Tuning a helical minibinder against a tautomerase family protein

The target is a tautomerase family protein from Gammaproteobacteria: MPLTRISLGTAWRPAEFAQLSALFHECLVAEFDVPSADRFQFIERAADEQRIYDPHYLSEGRSARFVLFHIFAGKPRSRAQKQGLYRRLCARLDDEMAVSPQDVMVVIQFNQLEDWSFSAGKMADE

The starting design is a minibinder of 94 residues: VRPLTEEERRQADRRQVLRQYREHLQRFLRRHGPNLTPEQAQFLQRFLQQLQQNPPQPSDEDIDRFILIIQEVLRRAGGGEQARENRREQENYN

Predicted complex (target, then binder):
């Protein structure tokens, strides 16, 4: 079950958040085999001075709509699954929400279920 | 040539975002124009005119309404496709 921190700036309007959340979750369902009910997302909208990034590092140009999907996952995924996620997410964000593919960044941190405690001090694999 | 002030940079960023919205709206109207209610079509045509001004100056309220109309139309199109493929879990993709 992935947990994702979605980092974005003030060019993103709150009216967009429900669509962004649903769109991203559908990409996880389709490409990472995530059950449709398993959604953990924190949309973190920050002021421009709090978001420092290179507009051109491995991008033809990041705009004020630059968005980072920082994904934590307790189960491994294959290279093909990751590639599918990146491609589907970029394609849908562009087509459905006017987000340039050059504005989409994904970082995934994989760990083990023993690295997770969802509540009450219990380990996720117990 | 002097460095841009923070305000000048924010205005440049905003104009870039509004250009992206203009291009998106133009593509959207080509694909979904026949599926709009008259009220939606009238608003989106007026909003497109605002986005074509130099500089563009839409209100935040109009931007939010534009976003919500696009979301509703795309959801309705995906919902119709989903209904025809009931055996899948895949939800709205557009």
């Amino acid at each position: 079950m992935p947990l994702t921190r979605i980092s974005l700036g003030t060019a993103w309007r709150p009216a967009e958040f429900a669509q962004l959340s649903a769109l991203f979750h559908e990409c996880l369902v389709a490409e990472f085999d995530v059950p449709s009910a398993d959604r953990f997302q924190f949309i973190e909208r920050a002021a421009d001075e709090q978001r420092i990034y290179d507009p051109h590092y491995l991008s033809e140009g990041r705009s004020a709509r630059f968005v980072l999907f920082h994904i934590f996952a307790g189960k491994p995924r294959s290279r093909a699954q990751k590639q599918g996620l990146y491609r589907r997410l970029c394609a849908r964000l562009d087509d459905e929400m006017a987000v340039s593919p050059q504005d989409v960044m994904v970082v995934i941190q994989f760990n083990q279920l023993e690295d997770w405690s969802f509540s009450a001090g219990k380990m996720a694999d117990e | 040539v002097r460095p841009l002030t923070e305000e000048e940079r924010r205005q440049a960023d905003r104009r870039q975002v509004l250009r992206q919205y203009r291009e998106h709206l133009q593509r959207f109207l080509r694909r979904h124009g026949p599926n709009l209610t008259p009220e939606q079509a009238q608003f989106l045509q007026r909003f497109l005119q605002q986005l074509q001004q130099n500089p563009p100056q839409p209100s935040d309220e109009d931007i939010d309404r534009f976003i919500l109309i696009i979301q509703e139309v795309l959801r309705r199109a995906g919902g119709g496709e989903q209904a025809r493929e009931n055996r899948r879990e895949q939800e709205n993709y557009n």

The binder meets the site with its first and third helices. Helix 1 lies against target loop residues Ser63, Ala64 and Arg65 and the largely acidic stretch from Asp94 to Ala98. Helix 3 runs past target Arg13, Ala15, Glu16 and Gln19 and reaches target Glu96.

All structures here, and all verdicts on binding, are computed rather than measured. Every substitution is in the binder, and each mutant is compared with the parent sequence, meaning the best design so far.

1. What does I67N+E91N do? Binder Ile67 rests against target Arg13, Ala15 and Glu16, while binder Glu91 has no lasting contact. The pair is predicted to be deleterious and is dropped. Asn67 keeps only the contact with target Glu16, suggesting that a small polar amide covers this patch less well than a branched hydrocarbon.

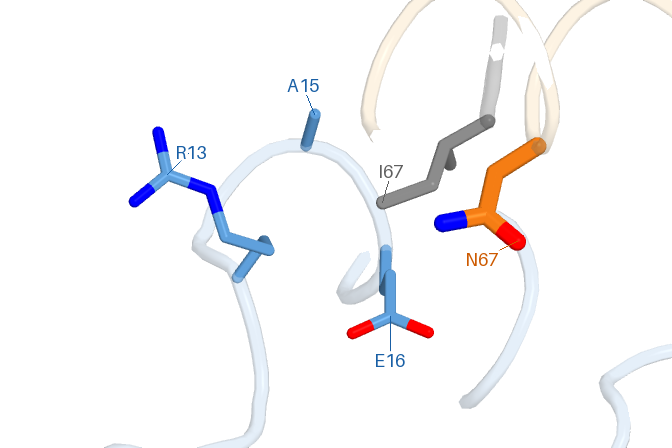
I67N beside target Arg13, Ala15 and Glu16, with the old side chain gray, the new one orange and target residues blue. These views use one predicted model apiece and draw its polar contacts as dashes; the text goes by what most predictions agree on, which may be fewer bonds.

2. How does R31F+E89R+N94Q fare? Binder Arg31 forms a salt bridge with target Asp95, binder Glu89 grazes target Ser36, and the binder's terminal Asn94 has no steady partner. This mutant is predicted to be deleterious, so the starting design stays. It cannot be placed reliably on the target. Phenylalanine cannot form the salt bridge, but the charge reversal at position 89 could also matter.

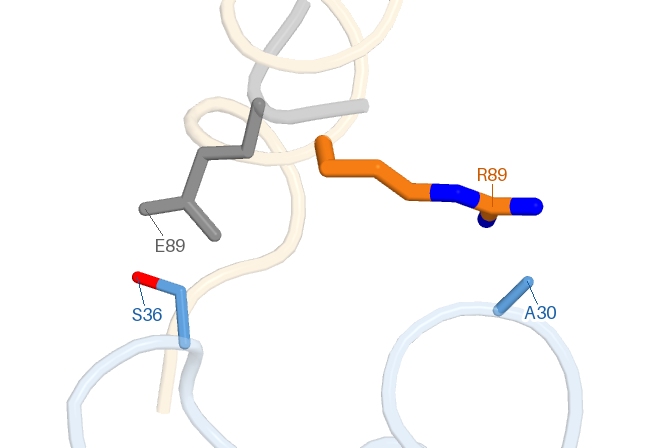
E89R, overlaid on the parent's pose, with target Ala30 and Ser36.

3. What comes of H32Y+Q71S? Binder His32 makes no regular contact, whereas binder Gln71 hydrogen-bonds to target Gln19 and the backbone of target Ala15. The change is predicted to be beneficial, and this mutant becomes the parent sequence. Ser71 still lies against target Gln19 but lacks the hydrogen bonds, Tyr32 finds no steady partner, and binder Arg31 loses its salt bridge. The contacts do not explain the gain.

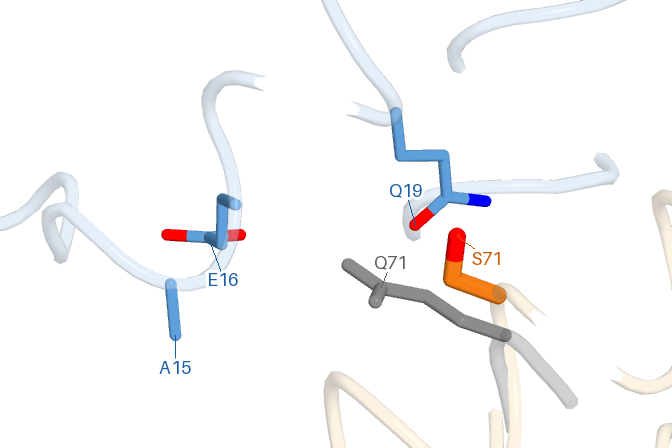
Q71S with target Ala15, Glu16 and Gln19.

4. What happens with Q20M+D64Y+Q82E? Binder Asp64 forms a salt bridge with target Arg13 and leans on target Ala15. Binder Gln20 brushes target Ser63, Arg65 and Ala98, and binder Gln82 brushes target Arg88. Predicted to be strongly deleterious, the combination is discarded. No dependable arrangement emerges, and replacing a charged partner of target Arg13 with a bulky neutral ring is one plausible cause.

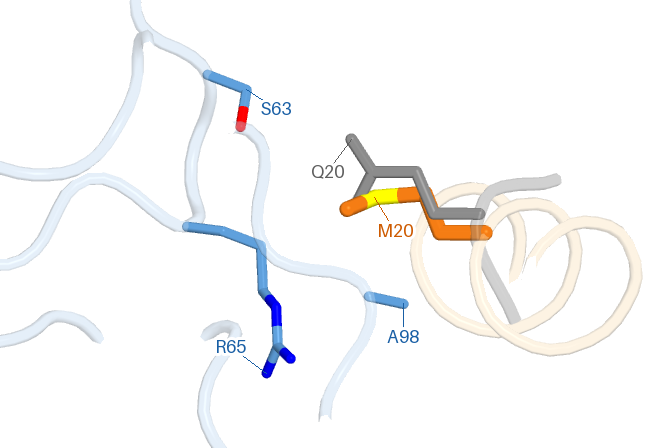
Q20M near target Ser63, Arg65 and Ala98.

5. Where does Q20L+I67M+E89N lead? In the binder, Gln20 has only glancing contacts, Ile67 sits on target Arg13, Ala15 and Glu16, and Glu89 now has no steady contact. The result is predicted to be strongly deleterious and is not kept. The binder shifts, with Met67 only skimming target Glu16, Arg65 and Met97. Helix 1 gains contacts, but helix 3 loses its packing against target Ala15 and Gln19. Long, flexible methionine may seat that helix poorly.

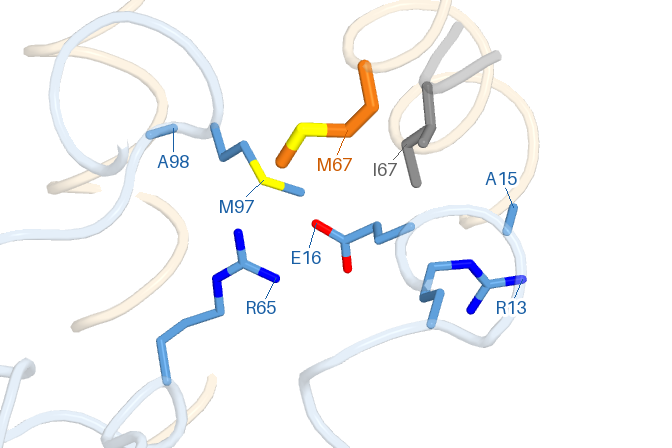
I67M among target Arg13, Ala15, Glu16, Arg65, Met97 and Ala98.

6. What is the effect of Q16E+H24K, both in helix 1? Binder Gln16 just reaches target Ser63, while binder His24 lies against target Glu96 and Ala98 and hydrogen-bonds to the former's backbone. The pair is predicted to be strongly deleterious, leaving the parent sequence in place. The mutant's position is uncertain. Lysine might seem suited to an acidic patch, but it may miss the packing that a flat ring provides, and Glu16 adds a new charge to the binder as well.

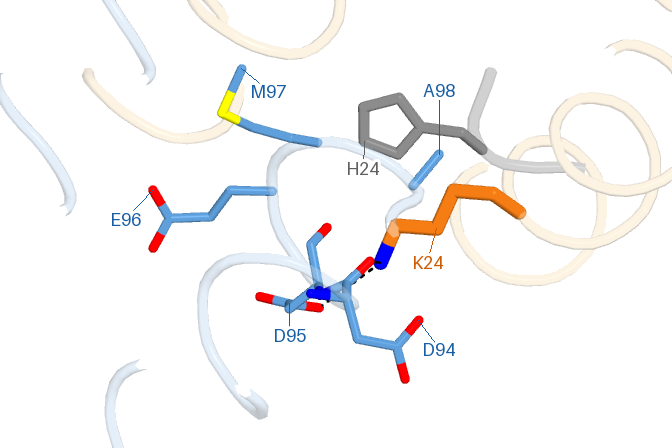
H24K alongside target residues Asp94 through Ala98.

7. How does the design respond to D60Q+I67V+Q82E? Binder Asp60 holds target Arg13 through a salt bridge, packing and a backbone hydrogen bond. Binder Ile67 touches the same arginine, and binder Gln82 grazes target Arg88. The set is predicted to be strongly deleterious and is dropped. With no trustworthy model of the complex, a reasonable guess is that losing both a charge and a methyl group leaves target Arg13 less well held.

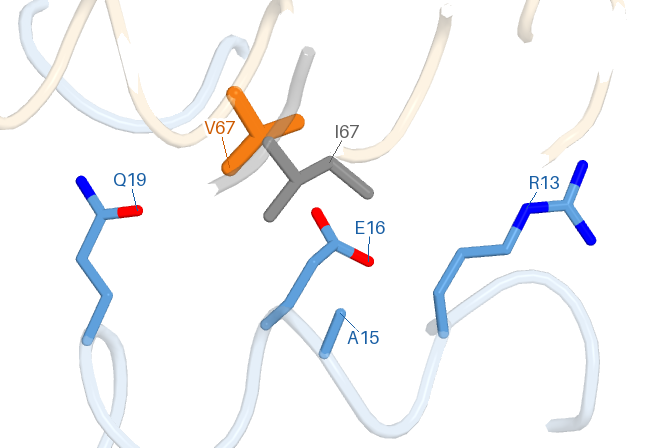
I67V with target Arg13, Ala15, Glu16 and Gln19.

8. What about Q20N+I67V? Each side chain loses one carbon, at binder Gln20 with its light contacts and at binder Ile67 over target Arg13, Ala15 and Glu16. This is predicted to be deleterious, and the parent sequence stands. The binder moves, Asn20 merely brushes target Ala98, and Val67 rests only on target Glu16. As asparagine did at position 67, valine seems to fall short of spanning the patch.

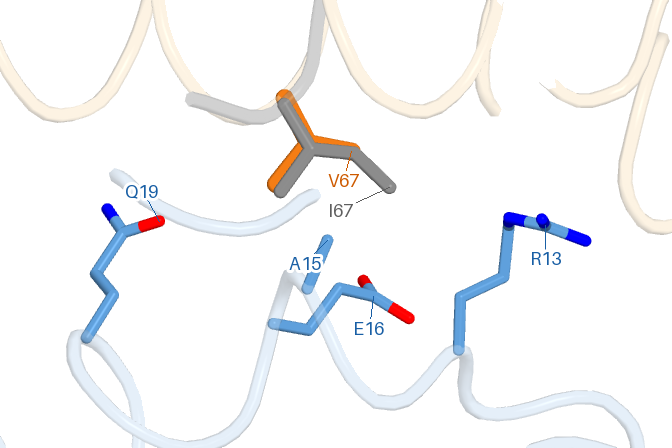
I67V and nearby target residues Arg13, Ala15, Glu16 and Gln19.

9. What follows from R9Y+I67K? Binder Arg9 makes faint contact with target Asp48, and binder Ile67 covers target Arg13, Ala15 and Glu16. The mutant is predicted to be strongly deleterious and is set aside. It has no clear placement. Although lysine could in principle pair with target Glu16, it also brings positive charge near target Arg13 and gives up branched packing, either of which may hurt.

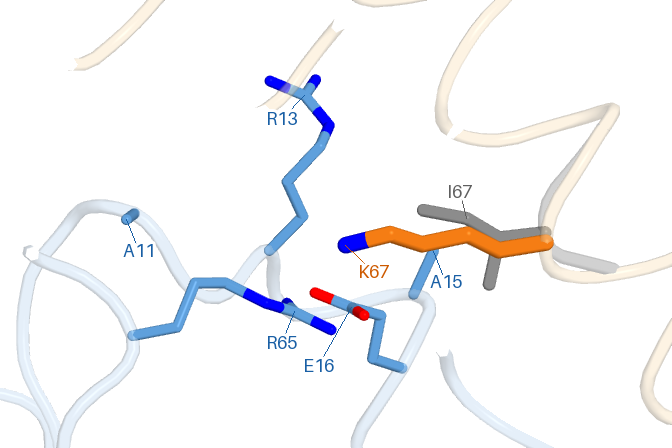
I67K, overlaid on the parent's pose, with target Ala11, Arg13, Ala15, Glu16 and Arg65.

10. How does Q16R+E89S compare? Binder Gln16 lightly touches target Ser63, and binder Glu89 has no consistent partner. Together the substitutions are predicted to be deleterious, so neither is kept. Yet binder Arg16 now packs against target Ser63, and binder Ser89 meets target Val29 and hydrogen-bonds to its backbone. These added contacts leave the decline unexplained.

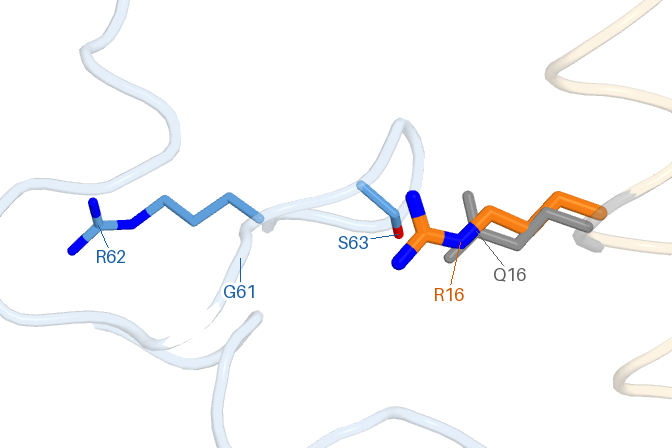
Q16R next to target Gly61, Arg62 and Ser63.

11. What does L68W+L74I bring to helix 3? Binder Leu68 skims target Ala15, and binder Leu74 rests on target Glu96. The outcome is predicted to be deleterious, and the parent sequence is retained. In a shifted pose, Trp68 only grazes target Gln19, Ile74 contacts target Asp95 and Glu96, and binder Arg27 gains a salt bridge to target Asp94. The altered side-chain shapes may push the helix into a poorer overall fit.

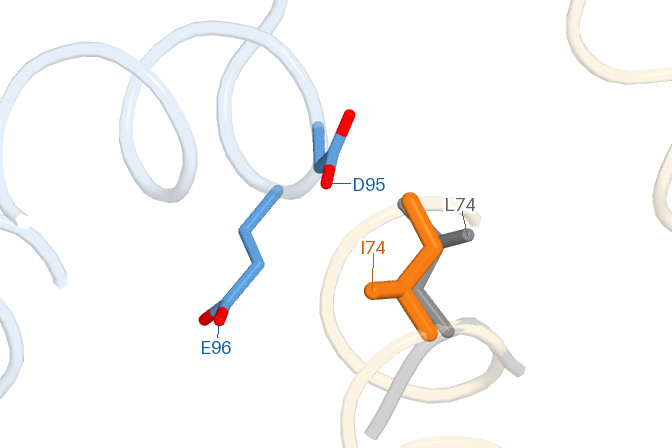
L74I with target Asp95 and Glu96, the old binder overlaid on the new pose.

12. How does S71Q+R75A turn out? Binder Ser71, which returns to its starting glutamine, touches target Gln19, while binder Arg75 has no stable contact. The pair is predicted to be deleterious and is not carried forward. Gln71 recovers its hydrogen bonds to target Ala15 and Gln19 and helix 1 gains contacts, though binder Asp64 no longer leans on target Ala15. The cause is unclear, but binder Arg75 might contribute indirectly through its charge.

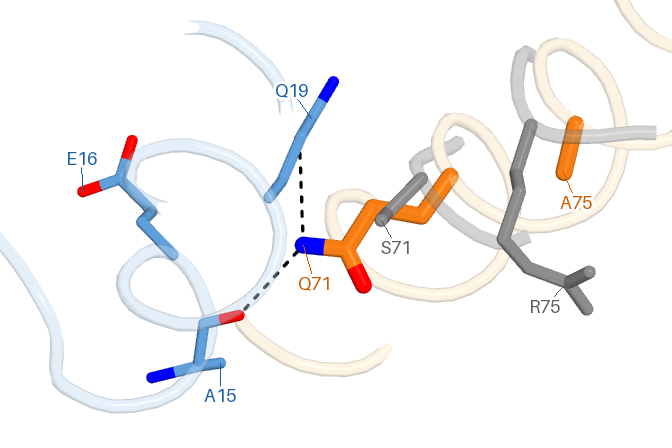
S71Q and R75A with target Ala15, Glu16 and Gln19.

13. What results from Y21L+D60Q? Binder Tyr21 lightly touches target Ala11, Arg13, Glu16 and Arg65, and binder Asp60 is salt-bridged to target Arg13. This mutant is predicted to be strongly deleterious and is discarded. Its contacts cannot be read with confidence. Glutamine can hydrogen-bond but has no charge to offer the arginine, and losing the tyrosine ring may remove further support from the same area.

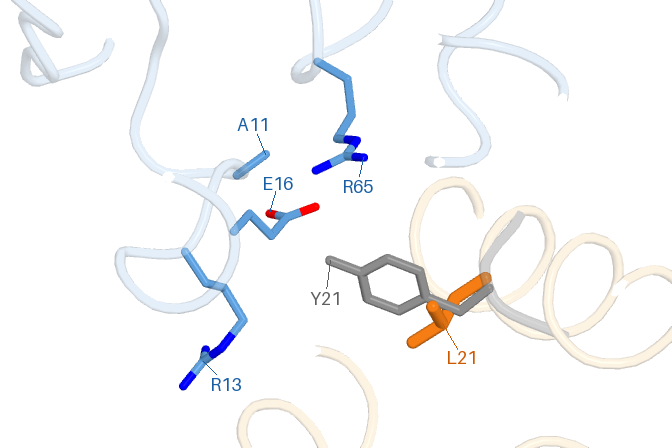
Y21L, overlaid on the parent's pose, with target Ala11, Arg13, Glu16 and Arg65.

14. What does Q20A+D64F change? Binder Gln20 sits loosely by target Ser63, Arg65 and Ala98, while binder Asp64 pairs with target Arg13 and touches target Ala15. The substitutions are predicted to be strongly deleterious, so the parent sequence carries on. No reliable complex is modelled. As in mutant 4, a ring replaces the acid at position 64, which points to the lost salt bridge, although both mutants also alter position 20.

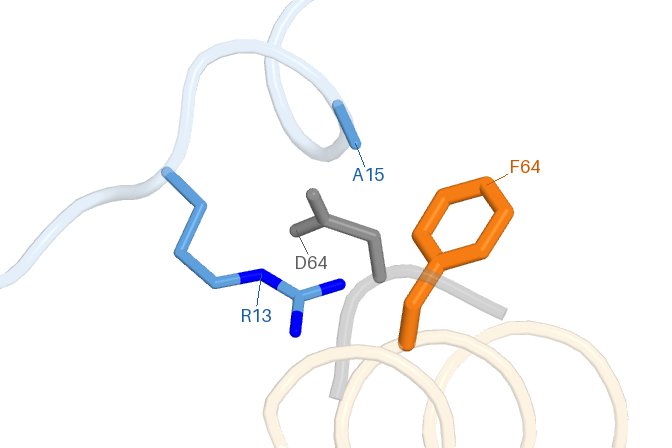
D64F beside target Arg13 and Ala15.

15. And Y21L+D60Q+Q82D? This revisits binder Tyr21 and Asp60, both near target Arg13, and adds a change at binder Gln82, which just reaches target Arg88. It is predicted to be strongly deleterious and is dropped. The placement is as uncertain as in mutant 13, so an acid at position 82 apparently cannot make up for the other two substitutions.

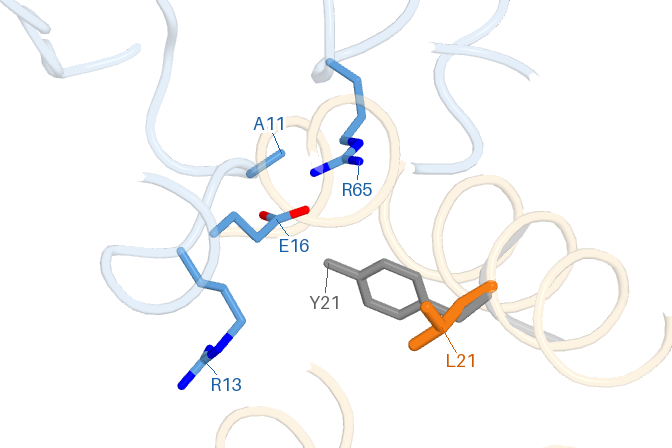
Y21L near target Ala11, Arg13, Glu16 and Arg65, with the mutant laid onto the parent's pose.

16. How does D60E+D64H+Q82M perform? Binder Asp60 and Asp64 both form salt bridges with target Arg13, and binder Gln82 brushes target Arg88. The trio is predicted to be strongly deleterious and is not adopted. Its binding geometry is unresolved. Glutamate keeps the charge but holds it farther out, and histidine is mostly neutral, so the paired grip on target Arg13 is probably disturbed.

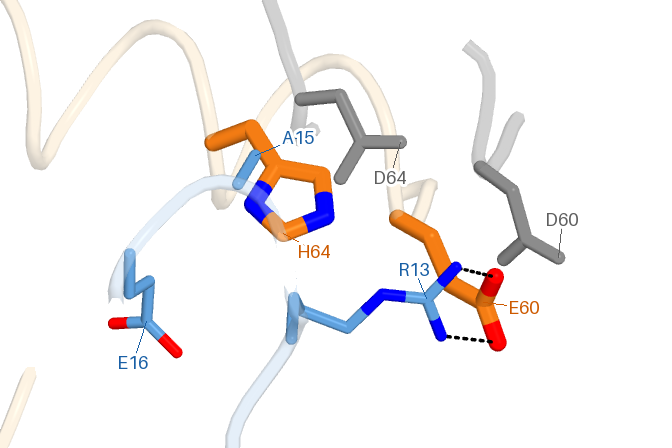
D60E and D64H with target Arg13, Ala15 and Glu16.

17. What is the verdict on I63E+D64F+L74R? Binder Ile63 packs against target Arg13, binder Asp64 pairs with its charge, and binder Leu74 lies on target Glu96. The mutant is predicted to be strongly deleterious, and the parent sequence remains. No convincing pose is found, even though both new charges look complementary to their target neighbors. They may be poor compensation for two hydrophobic side chains and an existing salt bridge.

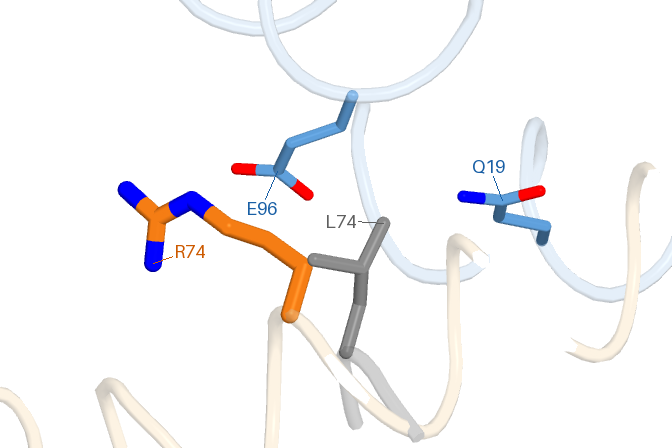
L74R, overlaid on the parent's pose, with target Gln19 and Glu96.

18. What happens with E6A+H24Y+S71Q? Binder Glu6 has no lasting contact, binder His24 meets target Glu96 and Ala98, and binder Ser71 touches target Gln19. The combination is predicted to be beneficial and becomes the parent sequence. Tyr24 packs against target Asp95 and Ala98 and hydrogen-bonds to the former's backbone, while Gln71 regains its hydrogen bonds. Binder Gln16 and Gln20 engage target Ser63 and binder Arg27 pairs with target Asp94, though binder Asp64 leaves target Ala15. Much of this also appears in mutant 12, making tyrosine's larger hydrogen-bonding ring an appealing explanation, but no mutant isolates it.

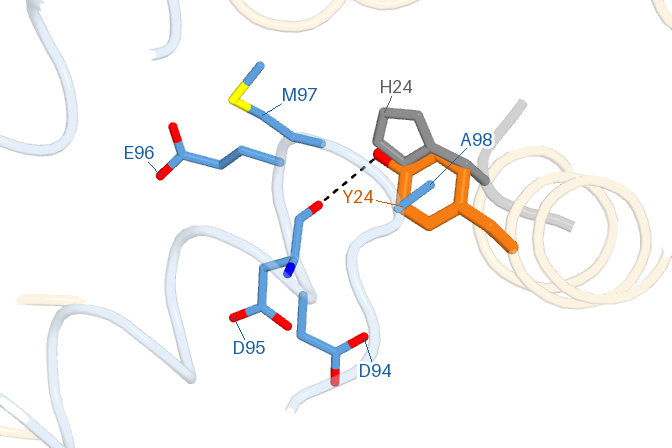
H24Y alongside target residues Asp94 through Ala98.

19. Where does D60N+D64F+L74I take the design? Binder Asp60 and Asp64 pair with target Arg13, and binder Leu74 rests against target Glu96. The change is predicted to be strongly deleterious and is discarded. The binder can no longer be positioned with confidence. Asparagine resembles aspartate in shape but is neutral, as is phenylalanine, so the likely problem is that target Arg13 loses both acidic partners.

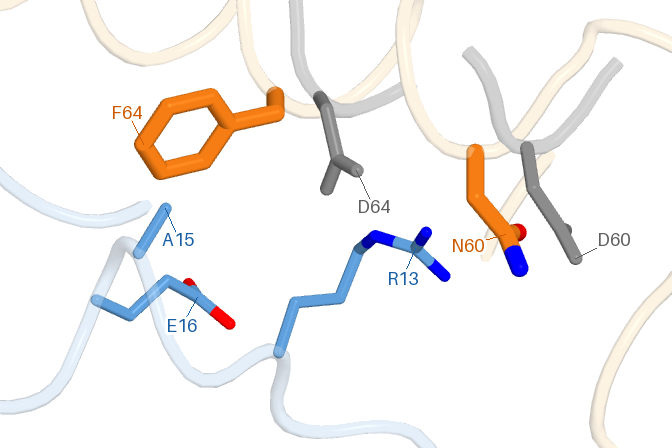
D60N and D64F, overlaid on the parent's pose, with target Arg13, Ala15 and Glu16.

The best design overall is mutant 18, which is predicted to be a large improvement on the start and has a confidently modelled interface. Because position 71 returns to glutamine, its net change is E6A+H24Y+H32Y.

Its sequence is: VRPLTAEERRQADRRQVLRQYREYLQRFLRRYGPNLTPEQAQFLQRFLQQLQQNPPQPSDEDIDRFILIIQEVLRRAGGGEQARENRREQENYN

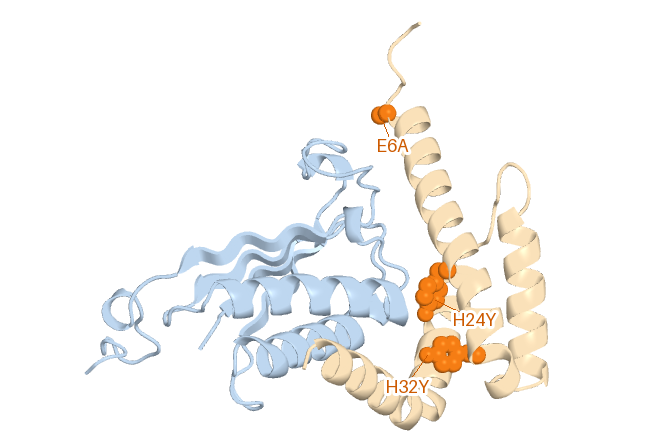
The final complex, with the target pale blue, the binder pale orange and side chains that differ from the start as orange spheres.

The predictions favor, above all, a binder that surrounds target Arg13. On helix 3, that means aspartates at positions 60 and 64 to meet its charge and isoleucines at 63 and 67 to pack against it, with Ile67 also spanning target Ala15 and Glu16. Every mutant that alters either aspartate is predicted to be strongly deleterious, although each carries other substitutions too. Farther along, binder Leu74 covers target Glu96, and position 71 meets target Gln19 with a polar side chain, glutamine in the best design and serine in an earlier parent.

On helix 1, the predictions favor a hydrogen-bonding ring at position 24, with tyrosine set against target Asp95 and Ala98, and an arginine at 27 to pair with target Asp94. Binder Asp13, Gln16 and Val17 line the target loop from Ser63 to Arg65, binder Gln20 hydrogen-bonds to target Ser63 and Asp103, and binder Tyr21 rests on target Ala98. The combinations to avoid, as modelled, are those that neutralize position 60, put a ring at 64, make 67 shorter, longer or polar, or trade a packing side chain for a charge simply because an opposite charge lies nearby.